User: A glutamate at the end of a helix sits amid the site where this antibody Fv meets HlyU, a transcriptional regulator from Pseudomonadota.

Target: MNIELMQQRADHAVVMLKALANERRLFILCYLLSEGEMCVGEMNKKLGLSQSALSQHLAWLRKDNLVETRKEAQTVFYSLKSKEVAEIIKLLDNIYCH

Starting Fv: VH: QVQLVQSGAEVKKPGSSVKVSCKASGYTSSGSLLSWVRQAPGQGLEWIGGIDIGVDLINYNAKFQGRVTITVDKSTTTAYMELSSLRSEDTAVYFCARRYHSAEKGTTIVWGQGTTVTVSS VL: DIQMTQSPSSLSASVGDRVTITCKASQSVVFLLAWYQQKPGKAPKFLIYAANNLASGVPDRFSGSGSGTDFTLTISSLQPEDFATYFCQQRFSLPRTFGQGTKLEIK

Modelled complex:
């Protein structure tokens, strides 16, 4: 009986689904899938969020290992890290965008 | 400067396969969207498929699903597109394109020079 | 698939003219719309991403606008090097789809 393995799999899925269950975080992930990577300034302009709200959403996504960063000079670029999130967004596109 | 250099022109018979390479050289970034696009003579652009190299996610246009395979060799920074069961309507110029982001230079797409594939009986 | 329809399919203009080209999507692509320039025998050149962001090295006489289904590329004062074919591409849904192109010719 793999009860412990089943619990670990469920915990990972719940963490990922909680991150996706927010309109702003979902849009951030969709933009990254479309554009490859984006700097914080571009995301702020496109999403119309306060700097603090965007920072909180990005921190959540980083903590859950859904996105990664790289620095170039004073600019921070975000990109997708989780293939599973990318696959889920692709599935949602297929279901809702025909 | 980043450049994409594609393999040379190919003349193929119907029913065969072609494998086009696309090698990146020069400065690299973590941005990793790479696309394959073709253009038949006198026609517009058609997206074949692409890969997000960072998450190893490959997407194909359903028109080509089953006949196209996209791969990347990260050690040589070379991407490949193989198209099988060739038909005369596959005659086109095939382009690779890779998206790059730079704090200094901004966002761009670098295109390969194109690979002409001619399918004739 | 999301269909992209460009207008006009061809256009004649003189150096110095202001030109607008439109692109309509069959359903909303939010702002995930790109523009490309292509000259005969050459690879496309990236102009605009995310509806209104200039790509690196693109002159500021080029601009993009729109969201949802209706998008516009504007060239504020045509230069001799701007005579080419222009394509839009939606990047919201898979497969990524291009408009049929707009050929801009010298008058």
């Amino acid at each position: 009986m793999n009860i412990e393995l089943m619990q670990q799999r469920a915990d990972h899925a719940v963490v990922m689904l909680k991150a996706l269950a927010n309109e702003r975080r979902l849009f951030i992930l969709c933009y990254l899938l479309s554009e490859g990577e984006m700097c914080v300034g571009e995301m702020n302009k496109k999403l119309g969020l306060s700097q603090s709200a965007l920072s909180q959403h990005l921190a959540w996504l980083r903590k859950d290992n859904l996105v990664e960063t790289r620095k170039e000079a004073q600019t921070v670029f975000y990109s997708l890290k989780s293939k599973e999130v990318a696959e889920i967004i692709k599935l949602l596109d297929n279901i809702y965008c025909h | 400067q980043v450049q994409l250099v594609q393999s040379g022109a190919e003349v193929k018979k119907p029913g065969s396969s072609v494998k086009v390479s696309c090698k990146a050289s020069g400065y690299t970034s973590s941005g990793s969207l790479l696309s394959w696009v073709r253009q038949a003579p006198g026609q517009g652009l058609e997206w074949i498929g692409g890969i997000d190299i960072g998450v190893d996610l490959i997407n194909y246009n359903a028109k080509f699903q089953g006949r196209v395979t996209i791969t990347v060799d990260k050690s040589t920074t070379t991407a490949y597109m193989e198209l099988s069961s060739l038909r005369s309507e596959d005659t086109a110029v095939y382009f690779c394109a890779r998206r790059y982001h730079s704090a200094e230079k901004g966002t761009t797409i670098v295109w390969g020079q194109g690979t002409t594939v001619t399918v004739s009986s | 698939d999301i269909q992209m329809t460009q207008s006009p399919s061809s256009l004649s203009a003189s150096v110095g003219d202001r030109v607008t080209i439109t692109c309509k999507a069959s359903q909303s692509v939010v702002f995930l719309l790109a523009w490309y320039q292509q000259k005969p025998g050459k690879a496309p050149k990236f102009l605009i991403y995310a509806a209104n962001n200039l790509a690196s090295g693109v002159p500021d006489r080029f601009s993009g606008s729109g969201s949802g289904t209706d998008f516009t590329l504007t060239i504020s004062s045509l230069q001799p090097e701007d005579f080419a074919t222009y394509f839009c591409q939606q990047r919201f849904s898979l497969p990524r789809t291009f408009g049929q192109g707009t050929k801009l010719e010298i008058k």

What should I know before comparing mutations?

Model: All structures and binding outcomes here are computed, not measured. That glutamate is target E35. Numbering runs sequentially along each chain, without an antibody scheme. Each round starts from the parent sequence, the best design so far.

User: Heavy-chain D56 hydrogen-bonds through its backbone to target K83, and heavy-chain A103 lies against target E72, T75 and F77. Does a variant with D56W and A103N outperform the parent sequence?

Model: No, it is predicted to underperform. The tryptophan only grazes K83, while the asparagine gains a hydrogen bond to T75 but leaves F77. Either loss could be responsible.

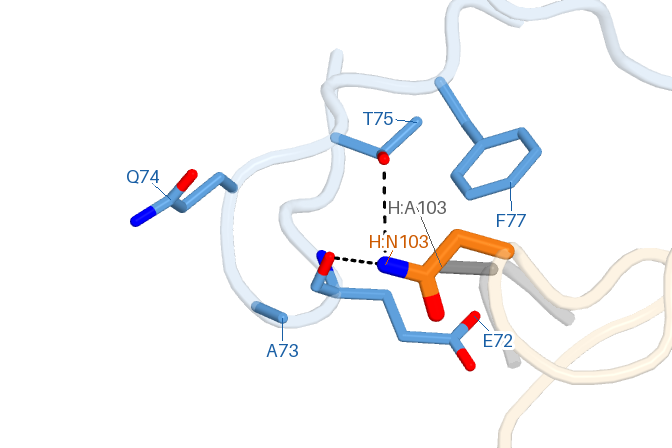
Heavy-chain A103N near target E72, T75 and F77, with the old side chain gray, the new one orange and target residues blue. In every panel, a dashed line is a polar contact in that particular model; the text counts only contacts that most of the models share.

User: Heavy-chain G31 skims target E37, and heavy-chain V55 rests on target L80, K81 and K83. What is the expected effect of G31H with V55Q?

Model: They are expected to diminish binding. The histidine hydrogen-bonds to target E68 and S79, and the glutamine to the L80 and K81 backbone, but bonds to target K83 and E35 disappear elsewhere. The new polar contacts may not repay that disturbance.

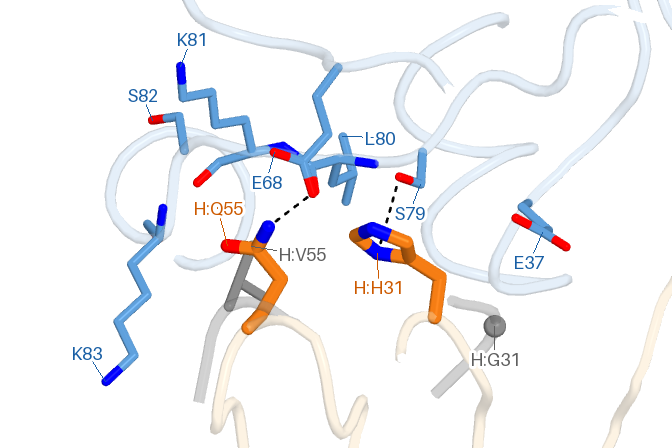
Heavy-chain G31H and V55Q near target E68, S79, L80 and K81.

User: Heavy-chain H101 bonds to the target E35 backbone and contacts target E37, R70 and F77. Light-chain V30 has no steady partner. Were the binder to carry H101Q and V30M, how would it fare?

Model: Likely worse than the parent sequence. The glutamine trades the E35 bond for bonds to target E37, C39 and E42, and the methionine finds no lasting contact. Neighbouring heavy-chain residues lose contacts with target E72 and T75, suggesting that CDR-H3 sits less well.

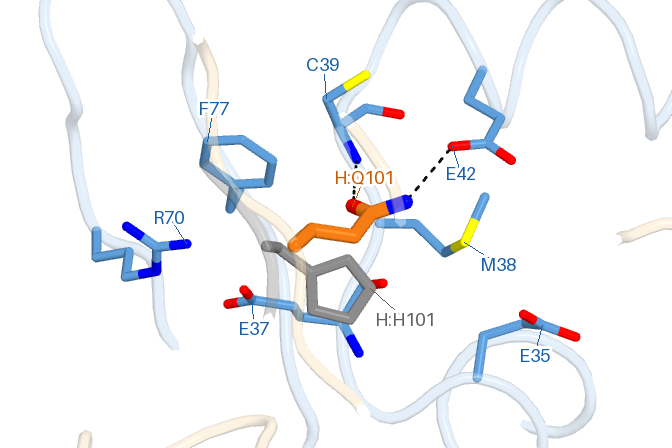
Heavy-chain H101Q among target E35, E37, C39 and E42.

User: Does heavy-chain V55I, at the valine touching target L80, K81 and K83, outperform the parent sequence?

Model: No, they are predicted to perform alike, so valine stays. Isoleucine still covers L80 and K81, and the two branched hydrophobic side chains probably do much the same job.

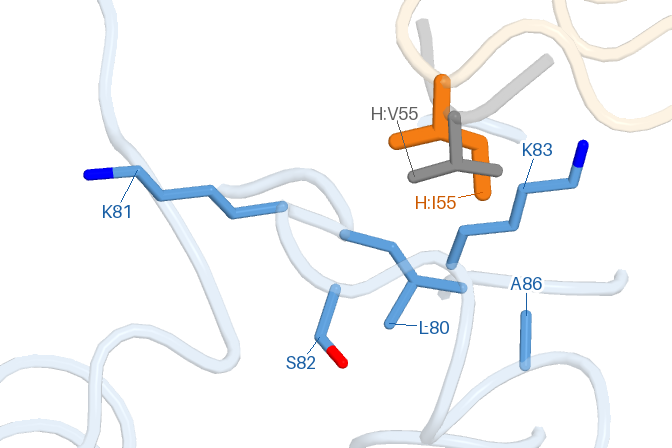
Heavy-chain V55I beside target L80, K81 and K83.

User: Light-chain framework Y49 hydrogen-bonds to target E42, and light-chain R91 to target S34. What should I expect from Y49I with R91F?

Model: Greatly diminished predicted binding. No reliable bound arrangement emerges, so new contacts are unknown. Both mutations remove hydrogen-bonding side chains, and either could matter.

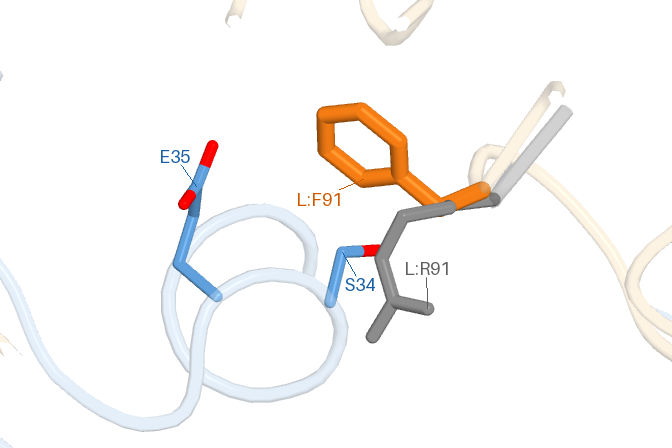
Light-chain R91F beside target S34 and E35.

User: Heavy-chain S30 and S102 hydrogen-bond to target R70 and E72, respectively. How would a binder carrying S30Y and S102W fare?

Model: Likely far worse, with no dependable placement on the target. Aromatic rings may not fit where these small serines sit, though their effects cannot be separated.

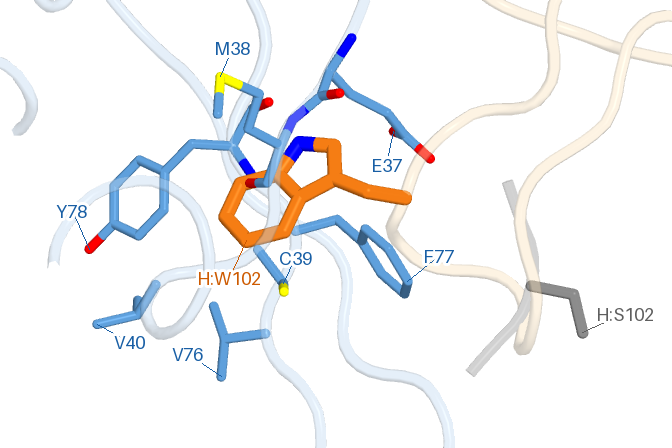
Heavy-chain S102W overlaid on the parent's pose, near target M38, C39 and F77.

User: Heavy-chain E104, in CDR-H3, hardly reaches target E72. Does E104D outperform the parent sequence?

Model: Yes, it is predicted to, and it is carried forward. The aspartate lies near the like-charged E72, so its own contacts do not explain the gain. Light-chain N53 gains a bond to target K46 and light-chain R91 settles against target S34, so the benefit may be indirect.

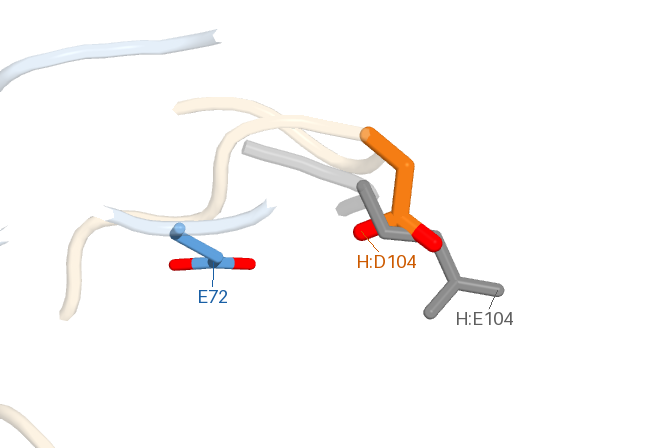
Heavy-chain E104D beside target E72.

User: Light-chain S93, in CDR-L3, hydrogen-bonds to target D93. What is the expected effect of S93E?

Model: It is expected to diminish binding sharply. The bond vanishes and a negative charge arrives beside the target aspartate, probably turning attraction into repulsion.

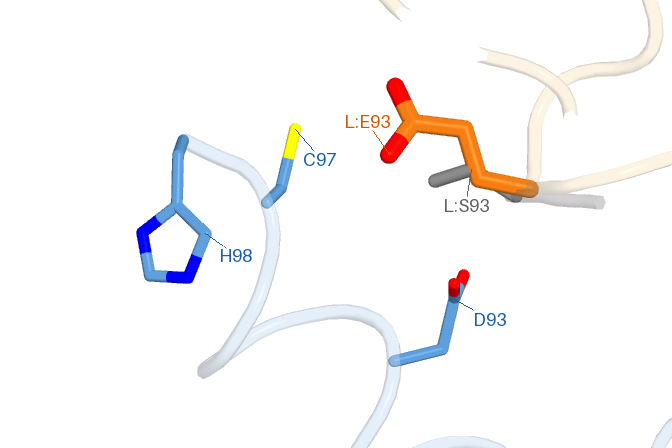
Light-chain S93E near target D93, C97 and H98.

User: Heavy-chain H101 now bonds to the backbone of target E35 and E37 while touching target F77. How would H101F fare?

Model: Likely far worse than the parent sequence, and its position on the target is uncertain. Phenylalanine keeps a ring but lacks histidine's hydrogen-bonding nitrogens. Since the glutamine variant also falls behind, ring shape and polarity may both count.

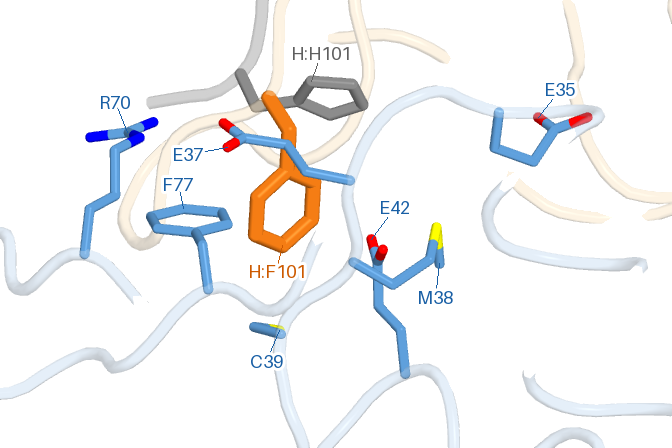
Heavy-chain H101F overlaid on the parent's pose, near target E35, E37 and F77.

User: Light-chain A50, in CDR-L2, nestles against target Y31 and bonds through its backbone to target K46. Does A50Y outperform the parent sequence?

Model: No, it is predicted to underperform by a wide margin, without a trustworthy bound structure. The space beside Y31 is probably too tight for another ring.

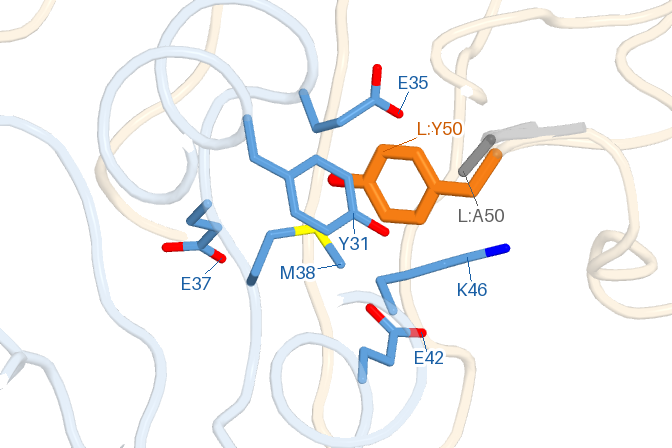
Light-chain A50Y overlaid on the parent's pose, near target Y31, E42 and K46.

User: Light-chain L94 leans on target K90, and its backbone bonds to target D93 and H98. What should I expect from L94T together with light-chain A50Y?

Model: Much weaker predicted binding. The Fv docks differently, with the tyrosine meeting target L33, K90 and D93 and the threonine holding nothing steadily. A50Y alone is already costly, so the share of L94T is unclear.

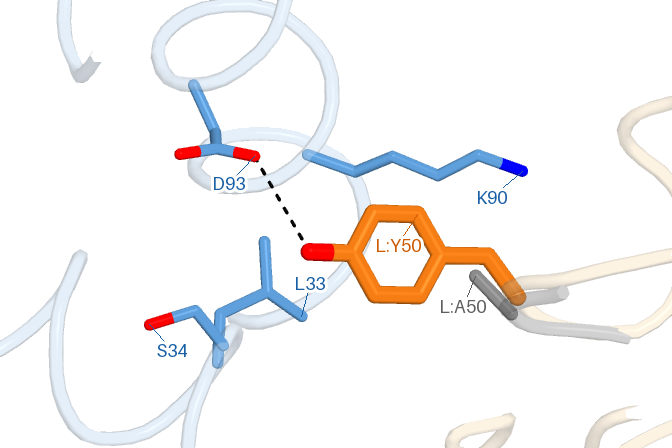
Light-chain A50Y near target L33, K90 and D93, with the old binder overlaid on the new pose.

User: Heavy-chain L57, in CDR-H2, lies along target K83, A86 and E87. Were it mutated to L57F, how would the binder fare?

Model: Likely better, and L57F joins the parent sequence. The ring keeps A86 and E87, leaves K83 and reaches target L33 and K90. It probably buries more nonpolar surface, including the lysine's hydrocarbon stem.

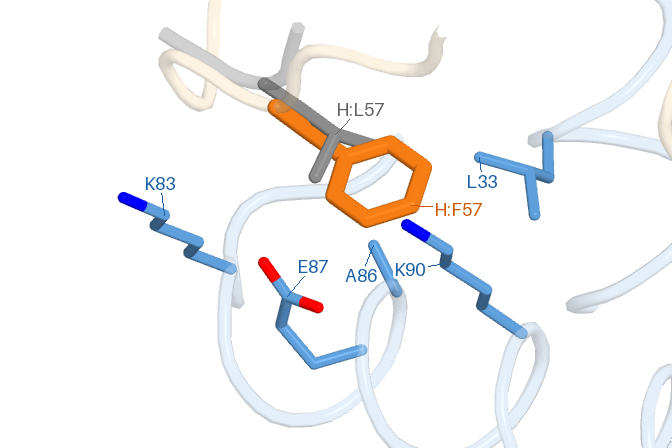
Heavy-chain L57F among target L33, A86, E87 and K90.

User: Light-chain R91 now forms a salt bridge with target E35 besides bonding to target S34. Does R91Y outperform the parent sequence?

Model: No, its predicted binding is far poorer, and no convincing complex forms. Tyrosine, like the earlier phenylalanine, lacks the positive charge that seems to suit E35.

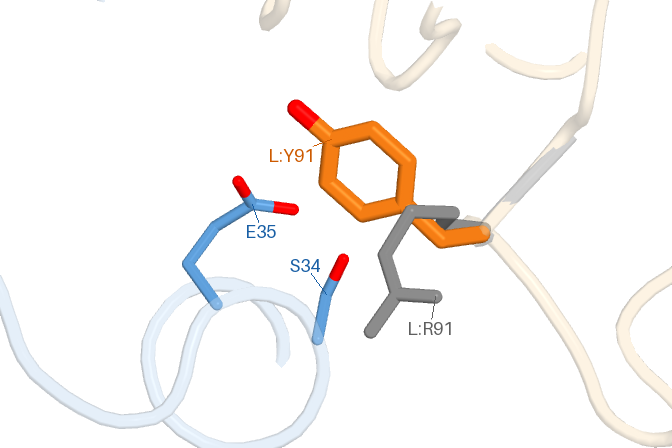
Light-chain R91Y overlaid on the parent's pose, beside target S34 and E35.

User: Heavy-chain S29 has no stable target contact, while heavy-chain R99 holds target E35 by a salt bridge and a bond to its backbone. What is the expected effect of S29Y with R99Y?

Model: They are expected to diminish binding greatly, leaving the bound geometry unresolved. Losing the salt bridge is a plausible cause, although S29Y may contribute.

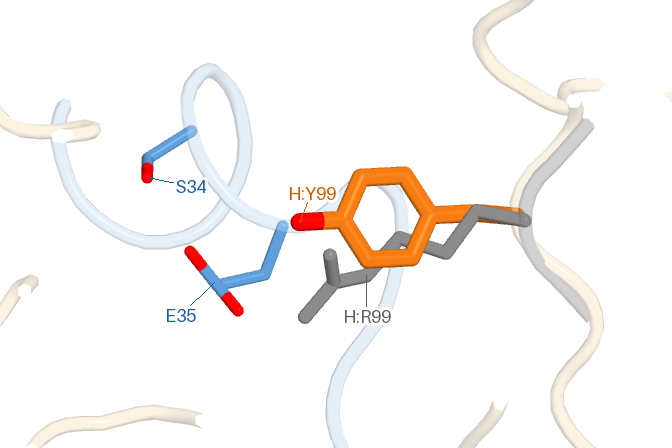
Heavy-chain R99Y overlaid on the parent's pose, beside target S34 and E35.

User: Heavy-chain S32 just brushes target G36, and heavy-chain V55 covers target L80 through K83. How would S32R with V55I fare?

Model: Likely better than the parent sequence, and both are kept. The arginine rests on G36, forms a salt bridge with target E68, and hydrogen-bonds to target S79 and the L80 backbone. Isoleucine retains valine's contacts and is about neutral alone in an earlier parent, so the arginine probably supplies the gain.

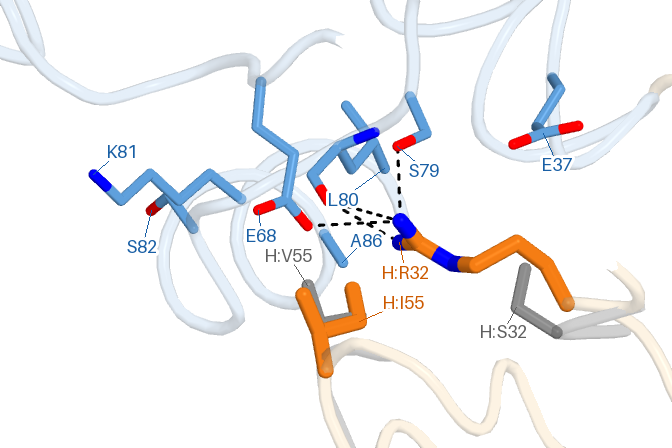
Heavy-chain S32R and V55I near target E68, S79, L80 and K81.

User: Which design ranks highest overall?

Model: The one carrying heavy-chain S32R, V55I, L57F and E104D, which is predicted to bind far better than the start, with a confidently modelled interface.

Its sequence: VH: QVQLVQSGAEVKKPGSSVKVSCKASGYTSSGRLLSWVRQAPGQGLEWIGGIDIGIDFINYNAKFQGRVTITVDKSTTTAYMELSSLRSEDTAVYFCARRYHSADKGTTIVWGQGTTVTVSS VL: DIQMTQSPSSLSASVGDRVTITCKASQSVVFLLAWYQQKPGKAPKFLIYAANNLASGVPDRFSGSGSGTDFTLTISSLQPEDFATYFCQQRFSLPRTFGQGTKLEIK

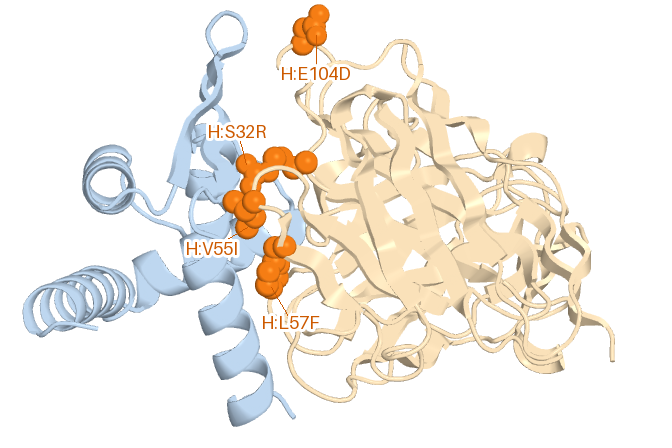
The whole final complex, target pale blue and binder pale orange, with side chains that differ from the start as orange spheres.

User: What does this target want from a binder?

Model: The predictions favor arginines facing its glutamates: heavy-chain R99 and light-chain R91 at target E35, and heavy-chain R32 at target E68. They favor hydrophobic packing from CDR-H2, with phenylalanine at heavy-chain 57 and valine or isoleucine at 55. In CDR-H3 they prefer histidine's polar ring at heavy-chain 101 and, for unclear reasons, aspartate over glutamate at 104.

Light-chain 50 appears best kept small, and light-chain 93 small, polar and uncharged. Paired mutations suggest, less firmly, keeping heavy-chain S30, S102 and A103 and light-chain Y49. The predictions argue against swapping the arginines at E35 for aromatics, putting bulky rings at snug positions, placing an acid beside target D93, or adding hydrogen bonds at the expense of existing contacts.